# Nanobody variants against a MurR/RpiR family regulator

The target was a MurR/RpiR family transcriptional regulator from Bacillota, possibly a single domain of it. The site was a largely helical surface with adjoining loops.

Target sequence: MQIIKTSVIENIKHNFEELFPAEKKTAQYILDHLEEVTLLNISQLAKKAHASEASIVRMAKHLGYNGFFQMRLLLSNDVA

Starting nanobody (VHH): EVKLVESGGGLVQPGGSLRLSCAASGFTFSTYFFGWYRQTPGKQRDLVADIDTDGSTYYGDSVKGRFTISRDNTKNTVYLQMNSLKPEDTAVYYCAAISALEDHPWYWGQGTQVTVSS

Here is the predicted structure of the unmutated complex.
């Protein structure tokens, strides 16, 4: 991620079609449940999105974040 | 030095089976997520299967019920059992390792060719 004004929401939308199918499942869940996701740990998100924890980490890194925790922190800022 | 070495690929007839292995060295095996990806020329690598640190598994839709991923932490090895192989499964198969810890890179093997042809 390199855009000064790019939110997590915008980043997901812009790159959605480049994600693997398993990553798209999590990405779509995040877009549909913005505030909820800011309160979930990775295990809870994996269960709700029907995805593996590995795929969530891969999605976050594919979008340019260091991992799930950084991405969620930035998402919290976006929804505040 | 981190290394992932795939083996077990080859030529097999439709309906046949192969078992791929991925030997890992240079890191603490038990703390990594592992996956198998496959790639045909001109396409992105496609996720075949993932296995988490606790042994939980996830499979791509096209391989569910036919492929099984497993890990043996005592041998630092990840396996992909491929049954009921189809010509559509022909690809280079890559082992991948990713840490749950932030700021760690992805690691990839060199790939092993699987060819399903009569």
């Amino acid at each position: 991620m390199q855009i000064i004004k790019t939110s997590v929401i915008e980043n997901i939308k812009h790159n959605f079609e480049e994600l693997f199918p398993a990553e798209k499942k999590t990405a779509q869940y995040i877009l549909d449940h913005l505030e909820e996701v800011t309160l979930l740990n990775i295990s809870q998100l994996a269960k709700k999105a029907h995805a593996s924890e590995a795929s969530i980490v891969r999605m976050a890194k594919h979008l340019g974040y260091n991992g799930f925790f950084q991405m969620r922190l930035l998402l919290s800022n976006d929804v505040a | 030095e981190v290394k992932l070495v795939e083996s077990g690929g080859g030529l097999v007839q439709p309906g046949g089976s192969l078992r791929l292995s991925c030997a890992a060295s240079g890191f603490t095996f038990s703390t990594y997520f592992f996956g198998w990806y496959r790639q045909t020329p001109g396409k992105q690598r496609d996720l075949v299967a993932d296995i988490d640190t606790d042994g939980s598994t996830y499979y791509g839709d096209s391989v569910k019920g036919r492929f099984t991923i497993s890990r043996d932490n005592t041998k630092n090895t990840v396996y992909l059992q491929m049954n009921s192989l189809k010509p559509e499964d022909t690809a280079v198969y890559y082992c991948a390792a990713i840490s749950a810890l932030e700021d760690h890179p992805w690691y990839w093997g060199q790939g092993t060719q699987v060819t399903v042809s009569s």

Numbering runs sequentially along each chain and follows no antibody scheme. All structures and changes in binding were computed, and none was measured at the bench.

At the start, the binder's Phe33 and Ile98 lay against the target helix carrying Glu53, Ala54, Val57, Arg58 and Lys61. Binder Tyr37, Asp50 and Trp106 surrounded the arginine. In CDR2, Tyr58 rested on target Ala51 and Ser52, while in CDR3, Glu102 hydrogen-bonded to the backbone of target Gly67, Phe68 and Phe69.

Each trial mutated the best binder so far, called the parent, and was ranked against it.

## Trial 1: Trp99 and Asp106

Tryptophan in place of Ser99 and aspartate in place of Trp106, both in CDR3, left predicted affinity about level, and the parent was kept. Asp106 traded packing on target Arg58 for a salt bridge to target Lys61, which also bonded to the backbone of binder Trp99. Binder Asp50 lost its salt bridge to the arginine, so gains and losses may have cancelled.

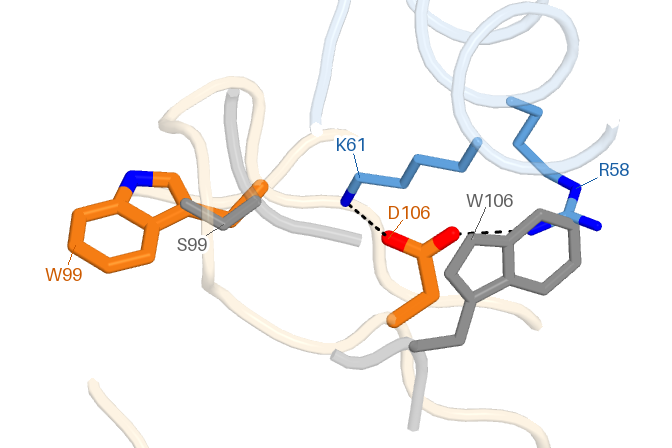
Trp99 and Asp106 near target Arg58 and Lys61, with old side chains gray, new ones orange and target residues blue. The close-ups each come from a single predicted structure, whose polar contacts are dashed; the text goes by what most predictions agree on, which may be fewer bonds.

## Trial 2: Gln58 and Gln102

With glutamine in place of both Tyr58 and Glu102, the variant ranked lower. It could not be placed reliably on the target. Losing the ring against target Ala51 and Ser52 may have hurt, as may neutralizing a carboxylate suited to backbone NH groups.

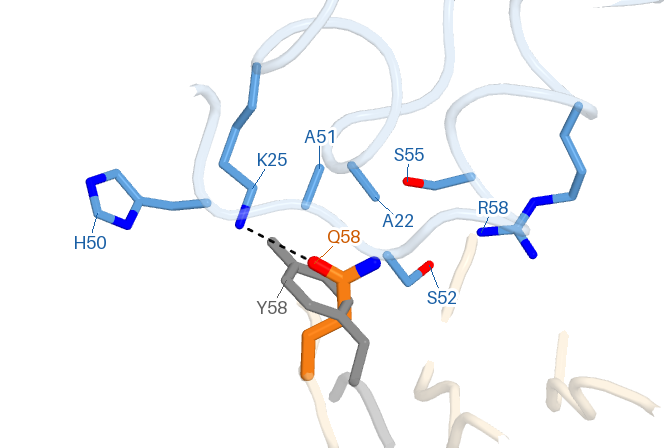
Gln58 with target residues including His50, Ala51 and Ser52.

## Trial 3: Tyr34 and Tyr101

Tyrosine in place of both Phe34 in CDR1 and Leu101 in CDR3 lowered predicted affinity. The original residues only grazed target Arg58 and Lys61, respectively, and the variant's placement was uncertain, so the contacts did not explain the drop.

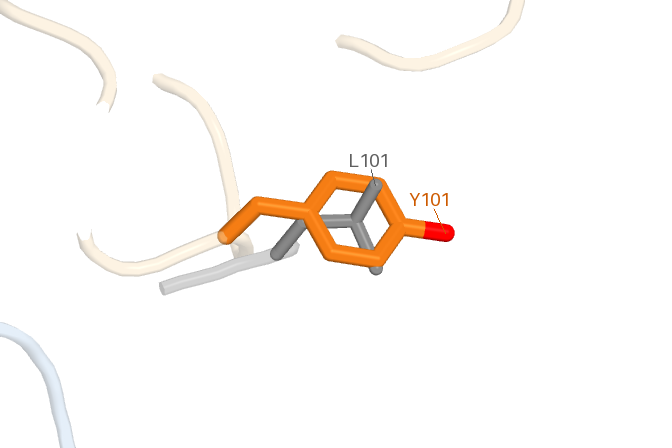
Tyr101, with no target residue near enough to draw.

## Trial 4: Tyr33 and Asp106

Tyrosine in place of Phe33 in CDR1, with aspartate in place of Trp106, gave a far higher predicted affinity, and this variant became the parent. Tyr33 kept the packing on target Glu53 and Ala54, lost that on Val57, and added a hydrogen bond to the glutamate, which phenylalanine's side chain cannot make. Asp106 formed salt bridges with target Arg58 and Lys61.

Elsewhere, binder Glu102 gained contacts with target Phe69 and Gln70, while binder Asp50 lost its salt bridge. Asp106 had brought no net gain in trial 1, which suggested a role for the new hydroxyl, but neither mutation was tested alone.

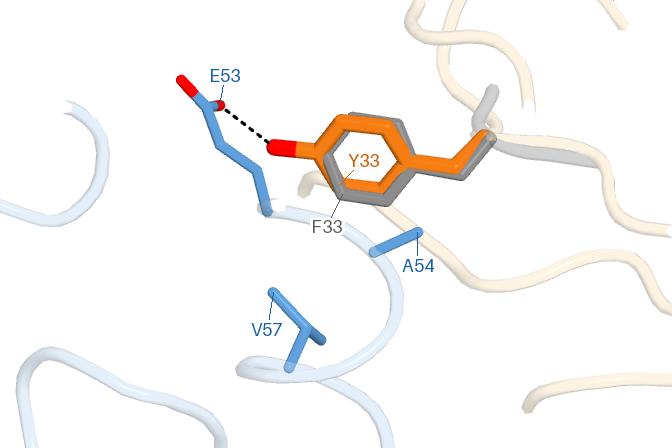
Tyr33 beside target Glu53, Ala54 and Val57.

## Trial 5: Glu33 and Trp102

The variant with glutamate in place of Tyr33 and tryptophan in place of Glu102 ranked far lower. No dependable complex emerged. In the parent's arrangement, Glu33 would have faced the like charge of target Glu53, and an indole could not have accepted the backbone hydrogen bonds that held the carboxylate.

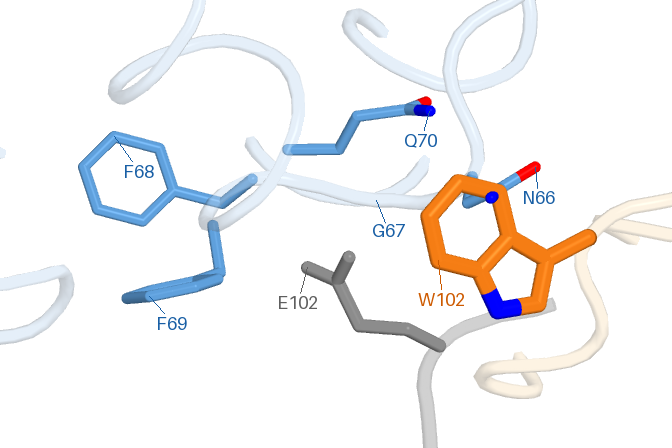
Trp102 laid onto the parent's pose, beside target Asn66 through Gln70.

## Trial 6: Phe33 and Tyr102

With phenylalanine in place of Tyr33 and tyrosine in place of Glu102, predicted affinity was much lower. Phe33 still lay against target Glu53 and Ala54 but made no hydrogen bond. Tyr102 touched only target Asn66, giving up the backbone bonds to Phe68, Phe69 and Gln70. Packing apparently could not replace the polar contacts, though the two losses could not be separated.

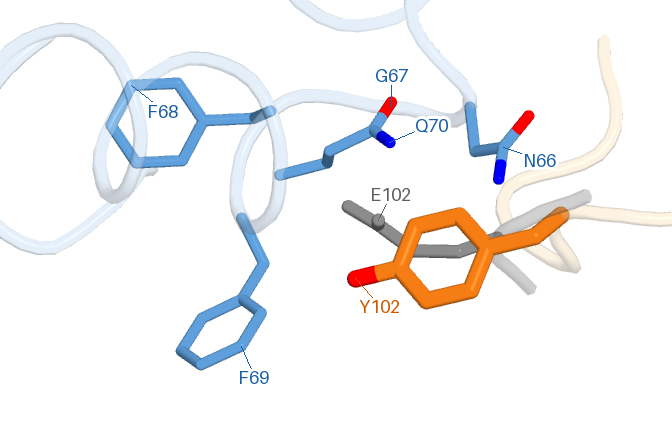
Tyr102 beside target Asn66 through Gln70.

## Trial 7: Met34, Asp35 and Trp106

Methionine in place of Phe34, aspartate in place of Gly35 and tryptophan in place of Asp106 ranked higher together, and all three were carried forward. Position 34 had no stable target contact before or after. Asp35 made a salt bridge from CDR1 to target Arg58, where glycine had offered nothing.

Trp106 exchanged the aspartate's salt bridges for packing on target Arg58, Lys61 and His62, and binder Tyr37 gained packing and a hydrogen bond with the arginine. Giving that arginine both a countercharge and aromatic neighbors plausibly helped.

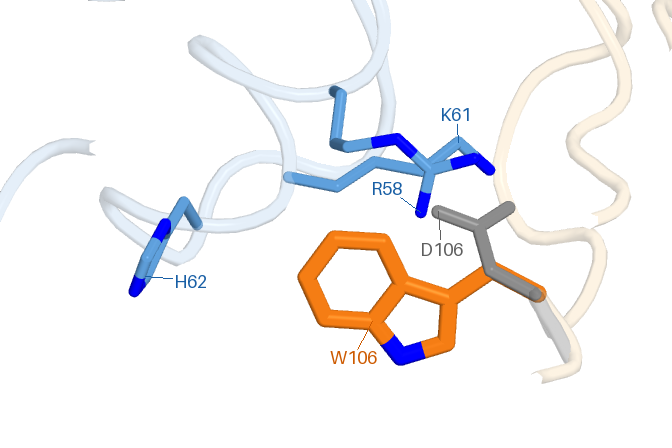
Trp106 beside target Arg58, Lys61 and His62.

## Trial 8: Phe58 and Tyr104

Phenylalanine in place of Tyr58 and tyrosine in place of His104 raised predicted affinity, making this the new parent. Without the hydroxyl, Phe58 lost hydrogen bonds to target Lys25 and the His50 backbone, but it lay against target His50 as well as Ala51 and Ser52. That loop may be served well enough by a plain ring. In CDR3, Tyr104 kept histidine's backbone bond to target Lys61. The contacts did not reveal which mutation helped.

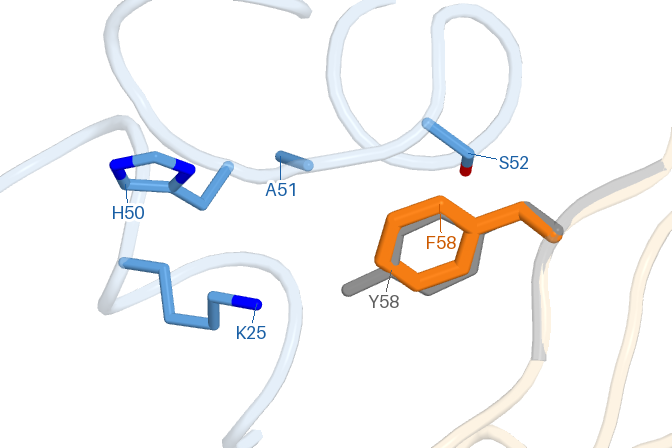
Phe58 with target Lys25, His50, Ala51 and Ser52.

## Trial 9: Tyr102 and Ser103

Tyrosine in place of Glu102 and serine in place of Asp103 ranked below the parent. Tyr102 hydrogen-bonded to target Asn66 but lost the backbone bonds to Phe68, Phe69 and Gln70. Ser103 only brushed target Asn66, where aspartate had packed and paired backbone to backbone. CDR3 thus appeared less well anchored.

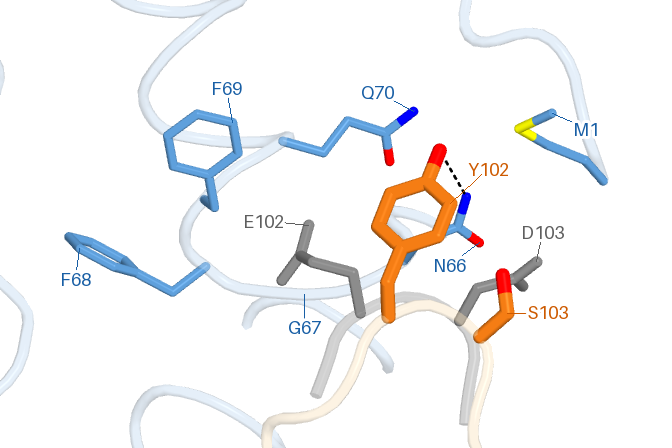
Tyr102 and Ser103 with target Met1 and Asn66 through Gln70.

## Trial 10: Thr58, Val98 and Leu103

Threonine in place of Phe58, valine in place of Ile98 and leucine in place of Asp103 sharply lowered predicted affinity. The small Thr58 reached only target Ser52, and Leu103 lost the backbone bond to target Asn66. Binder Glu102 also shifted its contacts. Val98 kept all of isoleucine's partners, so the visible losses lay elsewhere, although a cost from its shorter side chain remained possible.

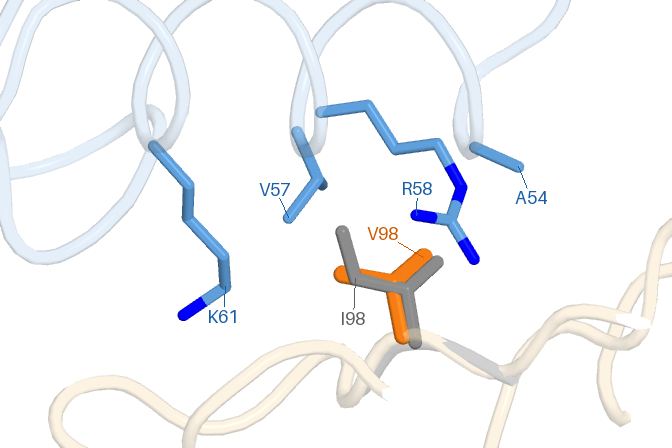
Val98 among target Ala54, Val57, Arg58 and Lys61.

## Trial 11: Phe33, Glu98 and Tyr102

Combining phenylalanine in place of Tyr33, glutamate in place of Ile98 and tyrosine in place of Glu102 gave a far lower rank. The binding mode was unresolved. Besides repeating the mutations of trial 6, the variant put a charge where isoleucine had covered nonpolar target Ala54 and Val57, probably an added penalty.

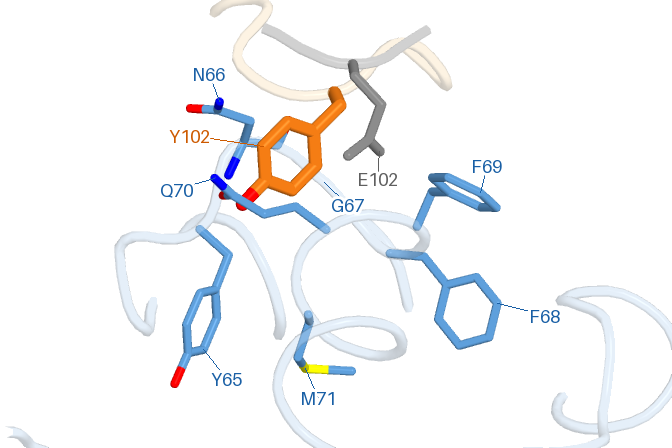
Tyr102 laid onto the parent's pose, near target Tyr65 through Met71.

## Trial 12: Trp33, Glu98 and Val102

With tryptophan in place of Tyr33, glutamate in place of Ile98 and valine in place of Glu102, predicted affinity fell steeply. The modelled complex was too uncertain to read. Valine's side chain cannot accept hydrogen bonds, but the lost hydroxyl at 33 and the charge at 98 were also plausible causes.

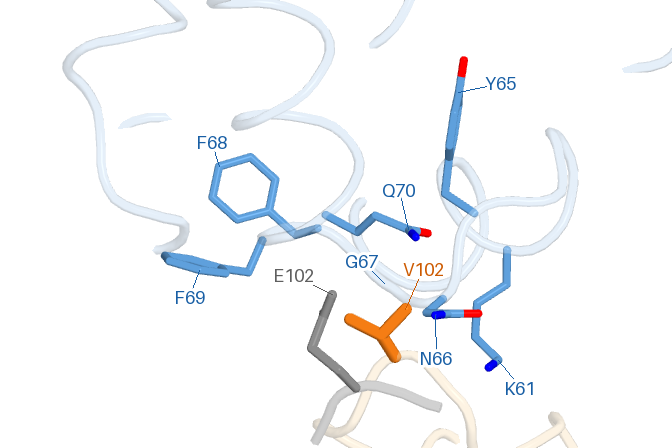
Val102 laid onto the parent's pose, near target Lys61 and Tyr65 through Gln70.

## Trial 13: Arg33, Trp58 and Val96

Arginine in place of Tyr33, tryptophan in place of Phe58 and valine in place of Ala96 ranked far lower. The binder adopted a different pose. Arg33 met target Asn41 and Ser43 instead of pairing with Glu53, Trp58 moved to target Gln44 and Lys47, and Val96 lost alanine's faint contact with target Arg58. The larger side chains may not have fitted the original arrangement.

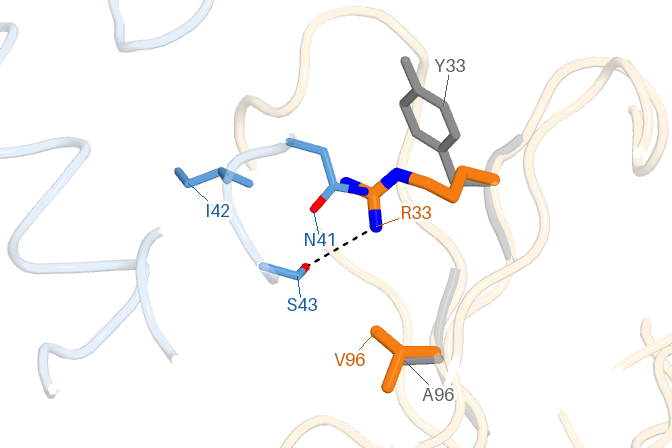
Arg33 and Val96 with target Asn41, Ile42 and Ser43, the parent laid onto the new pose.

## Trial 14: Asp98, Phe103 and Asp106

Aspartate in place of both Ile98 and Trp106, with phenylalanine in place of Asp103, made predicted affinity much lower. No trustworthy pose was found. In the parent, Ile98 and Trp106 had covered the target helix between Ala54 and His62, and short carboxylates probably could not replace that packing. The contact with target Asn66 may also have suffered.

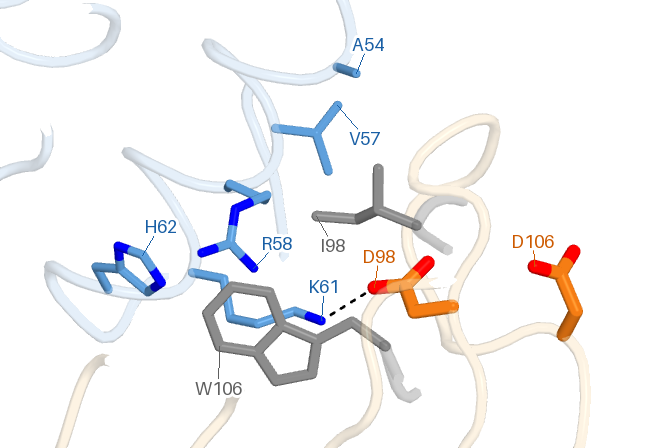
Asp98 and Asp106 with target Ala54, Val57, Arg58, Lys61 and His62.

## Trial 15: Asp58 and Asp106

With aspartate in place of both Phe58 and Trp106, the design ranked far below the parent. Asp58 touched only target Ser52, and Asp106 replaced broad packing with a salt bridge to target Arg58. New hydrogen bonds elsewhere in CDR3 did not compensate. Asp106 had been tolerated earlier, so the cost may have come from losing the ring at 58, or from adding an acid when binder Asp35 already served the arginine.

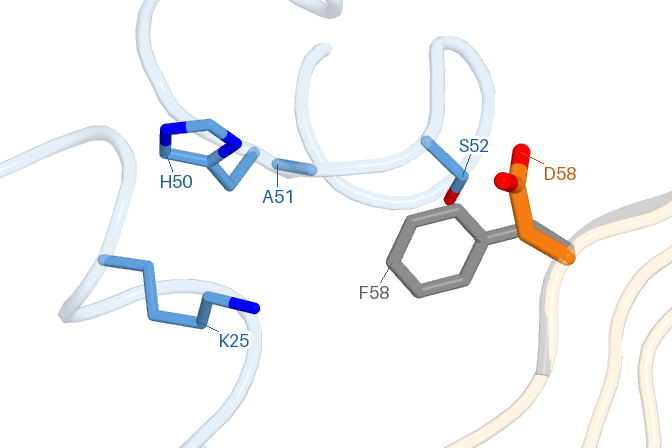
Asp58 with target Lys25, His50, Ala51 and Ser52.

## Trial 16: Thr50 and Tyr58

Threonine in place of Asp50 and tyrosine in place of Phe58, both in CDR2, greatly lowered predicted affinity. The binder's position was left in doubt. Asp50 had hydrogen-bonded to target Ser52 and rested on Ala54. Since earlier parents had carried Tyr58, losing the aspartate was the likelier cause, though it was not isolated.

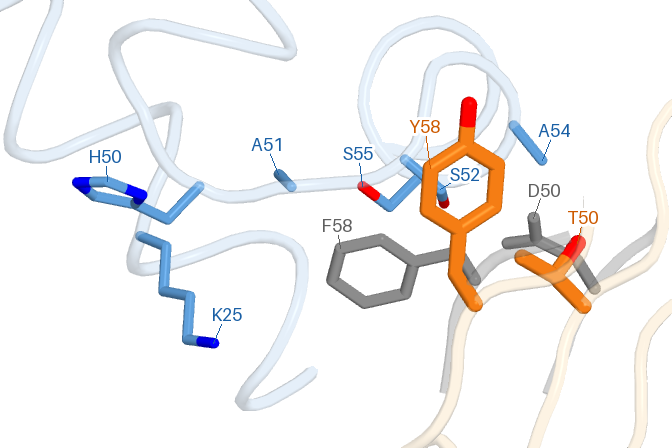
Thr50 and Tyr58 with target residues including His50, Ser52 and Ala54.

## Trial 17: Gln35 and Val102

Glutamine in place of Asp35 and valine in place of Glu102 ranked much lower. The variant gave no reliable interface. Both mutations removed a carboxylate with a clear partner, target Arg58 for one and the target backbone from Phe68 to Gln70 for the other, and either loss could have mattered.

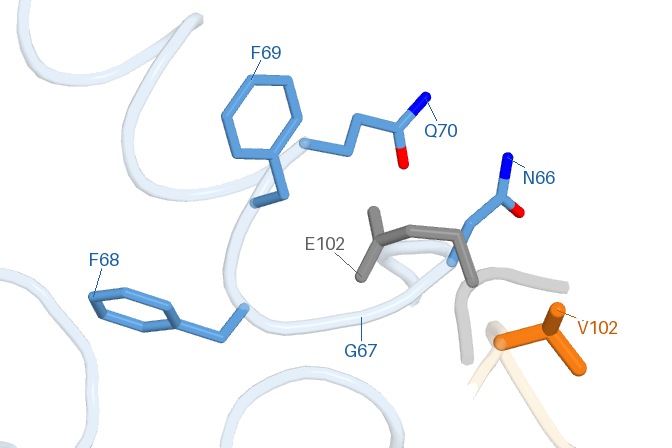
Val102 laid onto the parent's pose, beside target Asn66 through Gln70.

## Trial 18: His96, Glu99 and Ser103

With histidine in place of Ala96, glutamate in place of Ser99 and serine in place of Asp103, predicted affinity was far lower. His96 pressed against target Arg58, while binder Asp35 lost its salt bridge and Tyr37 its packing there, suggesting crowding around the arginine. Glu99 made only glancing contacts, and Ser103 no longer held target Asn66.

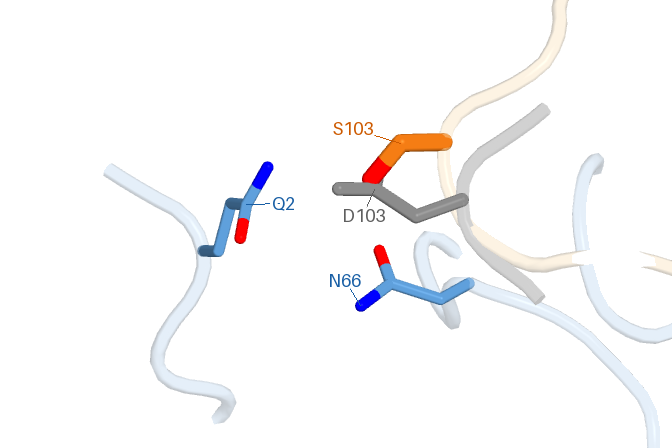
Ser103 with target Gln2 and Asn66.

## Trial 19: Asp33 and Val96

Aspartate in place of Tyr33 and valine in place of Ala96 put the variant far lower in rank. Its pose could not be established. Asp33 removed the ring and may have repelled target Glu53, while Val96 may have crowded target Arg58.

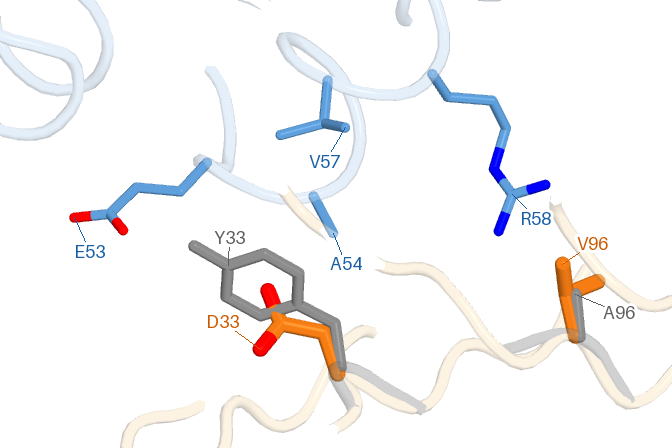
Asp33 and Val96 laid onto the parent's pose, near target Glu53, Ala54, Val57 and Arg58.

## The overall best design

The variant from trial 8 ranked highest, far above the start. It differed from the start by Tyr33, Met34, Asp35, Phe58 and Tyr104, and its interface was predicted with confidence.

Final sequence: EVKLVESGGGLVQPGGSLRLSCAASGFTFSTYYMDWYRQTPGKQRDLVADIDTDGSTFYGDSVKGRFTISRDNTKNTVYLQMNSLKPEDTAVYYCAAISALEDYPWYWGQGTQVTVSS

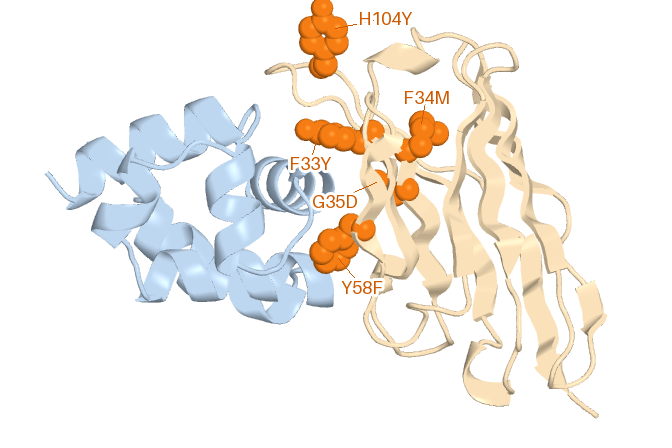
The final complex, with the target pale blue, the binder pale orange and side chains that differ from the start as orange spheres.

## What this target wants from a binder

Along the central target helix, the predictions favored tyrosine at binder position 33 to pack and hydrogen-bond with target Glu53, and an aliphatic residue such as Ile98 over target Ala54 and Val57. Target Arg58 was best served by the binder's acidic Asp35 together with aromatic Tyr37, Trp106 and Trp108.

On either side, they favored Phe58 on the target's His50 to Ser52 loop, Asp50 bonding to target Ser52, Glu102 facing the target backbone from Phe68 to Gln70, and Asp103 beside target Asn66. The binder's framework residues Gln44, Arg45 and Leu47 added contacts around target Phe20 and Ala22 but were never varied.

Because mutations always came in groups, these preferences are inferences. The predictions argued against replacing Glu102, Asp103, Asp35 or Asp50, against charged residues at 33 and acidic ones at 98, and against small or polar substitutes for the ring at 58 or extra bulk at 96.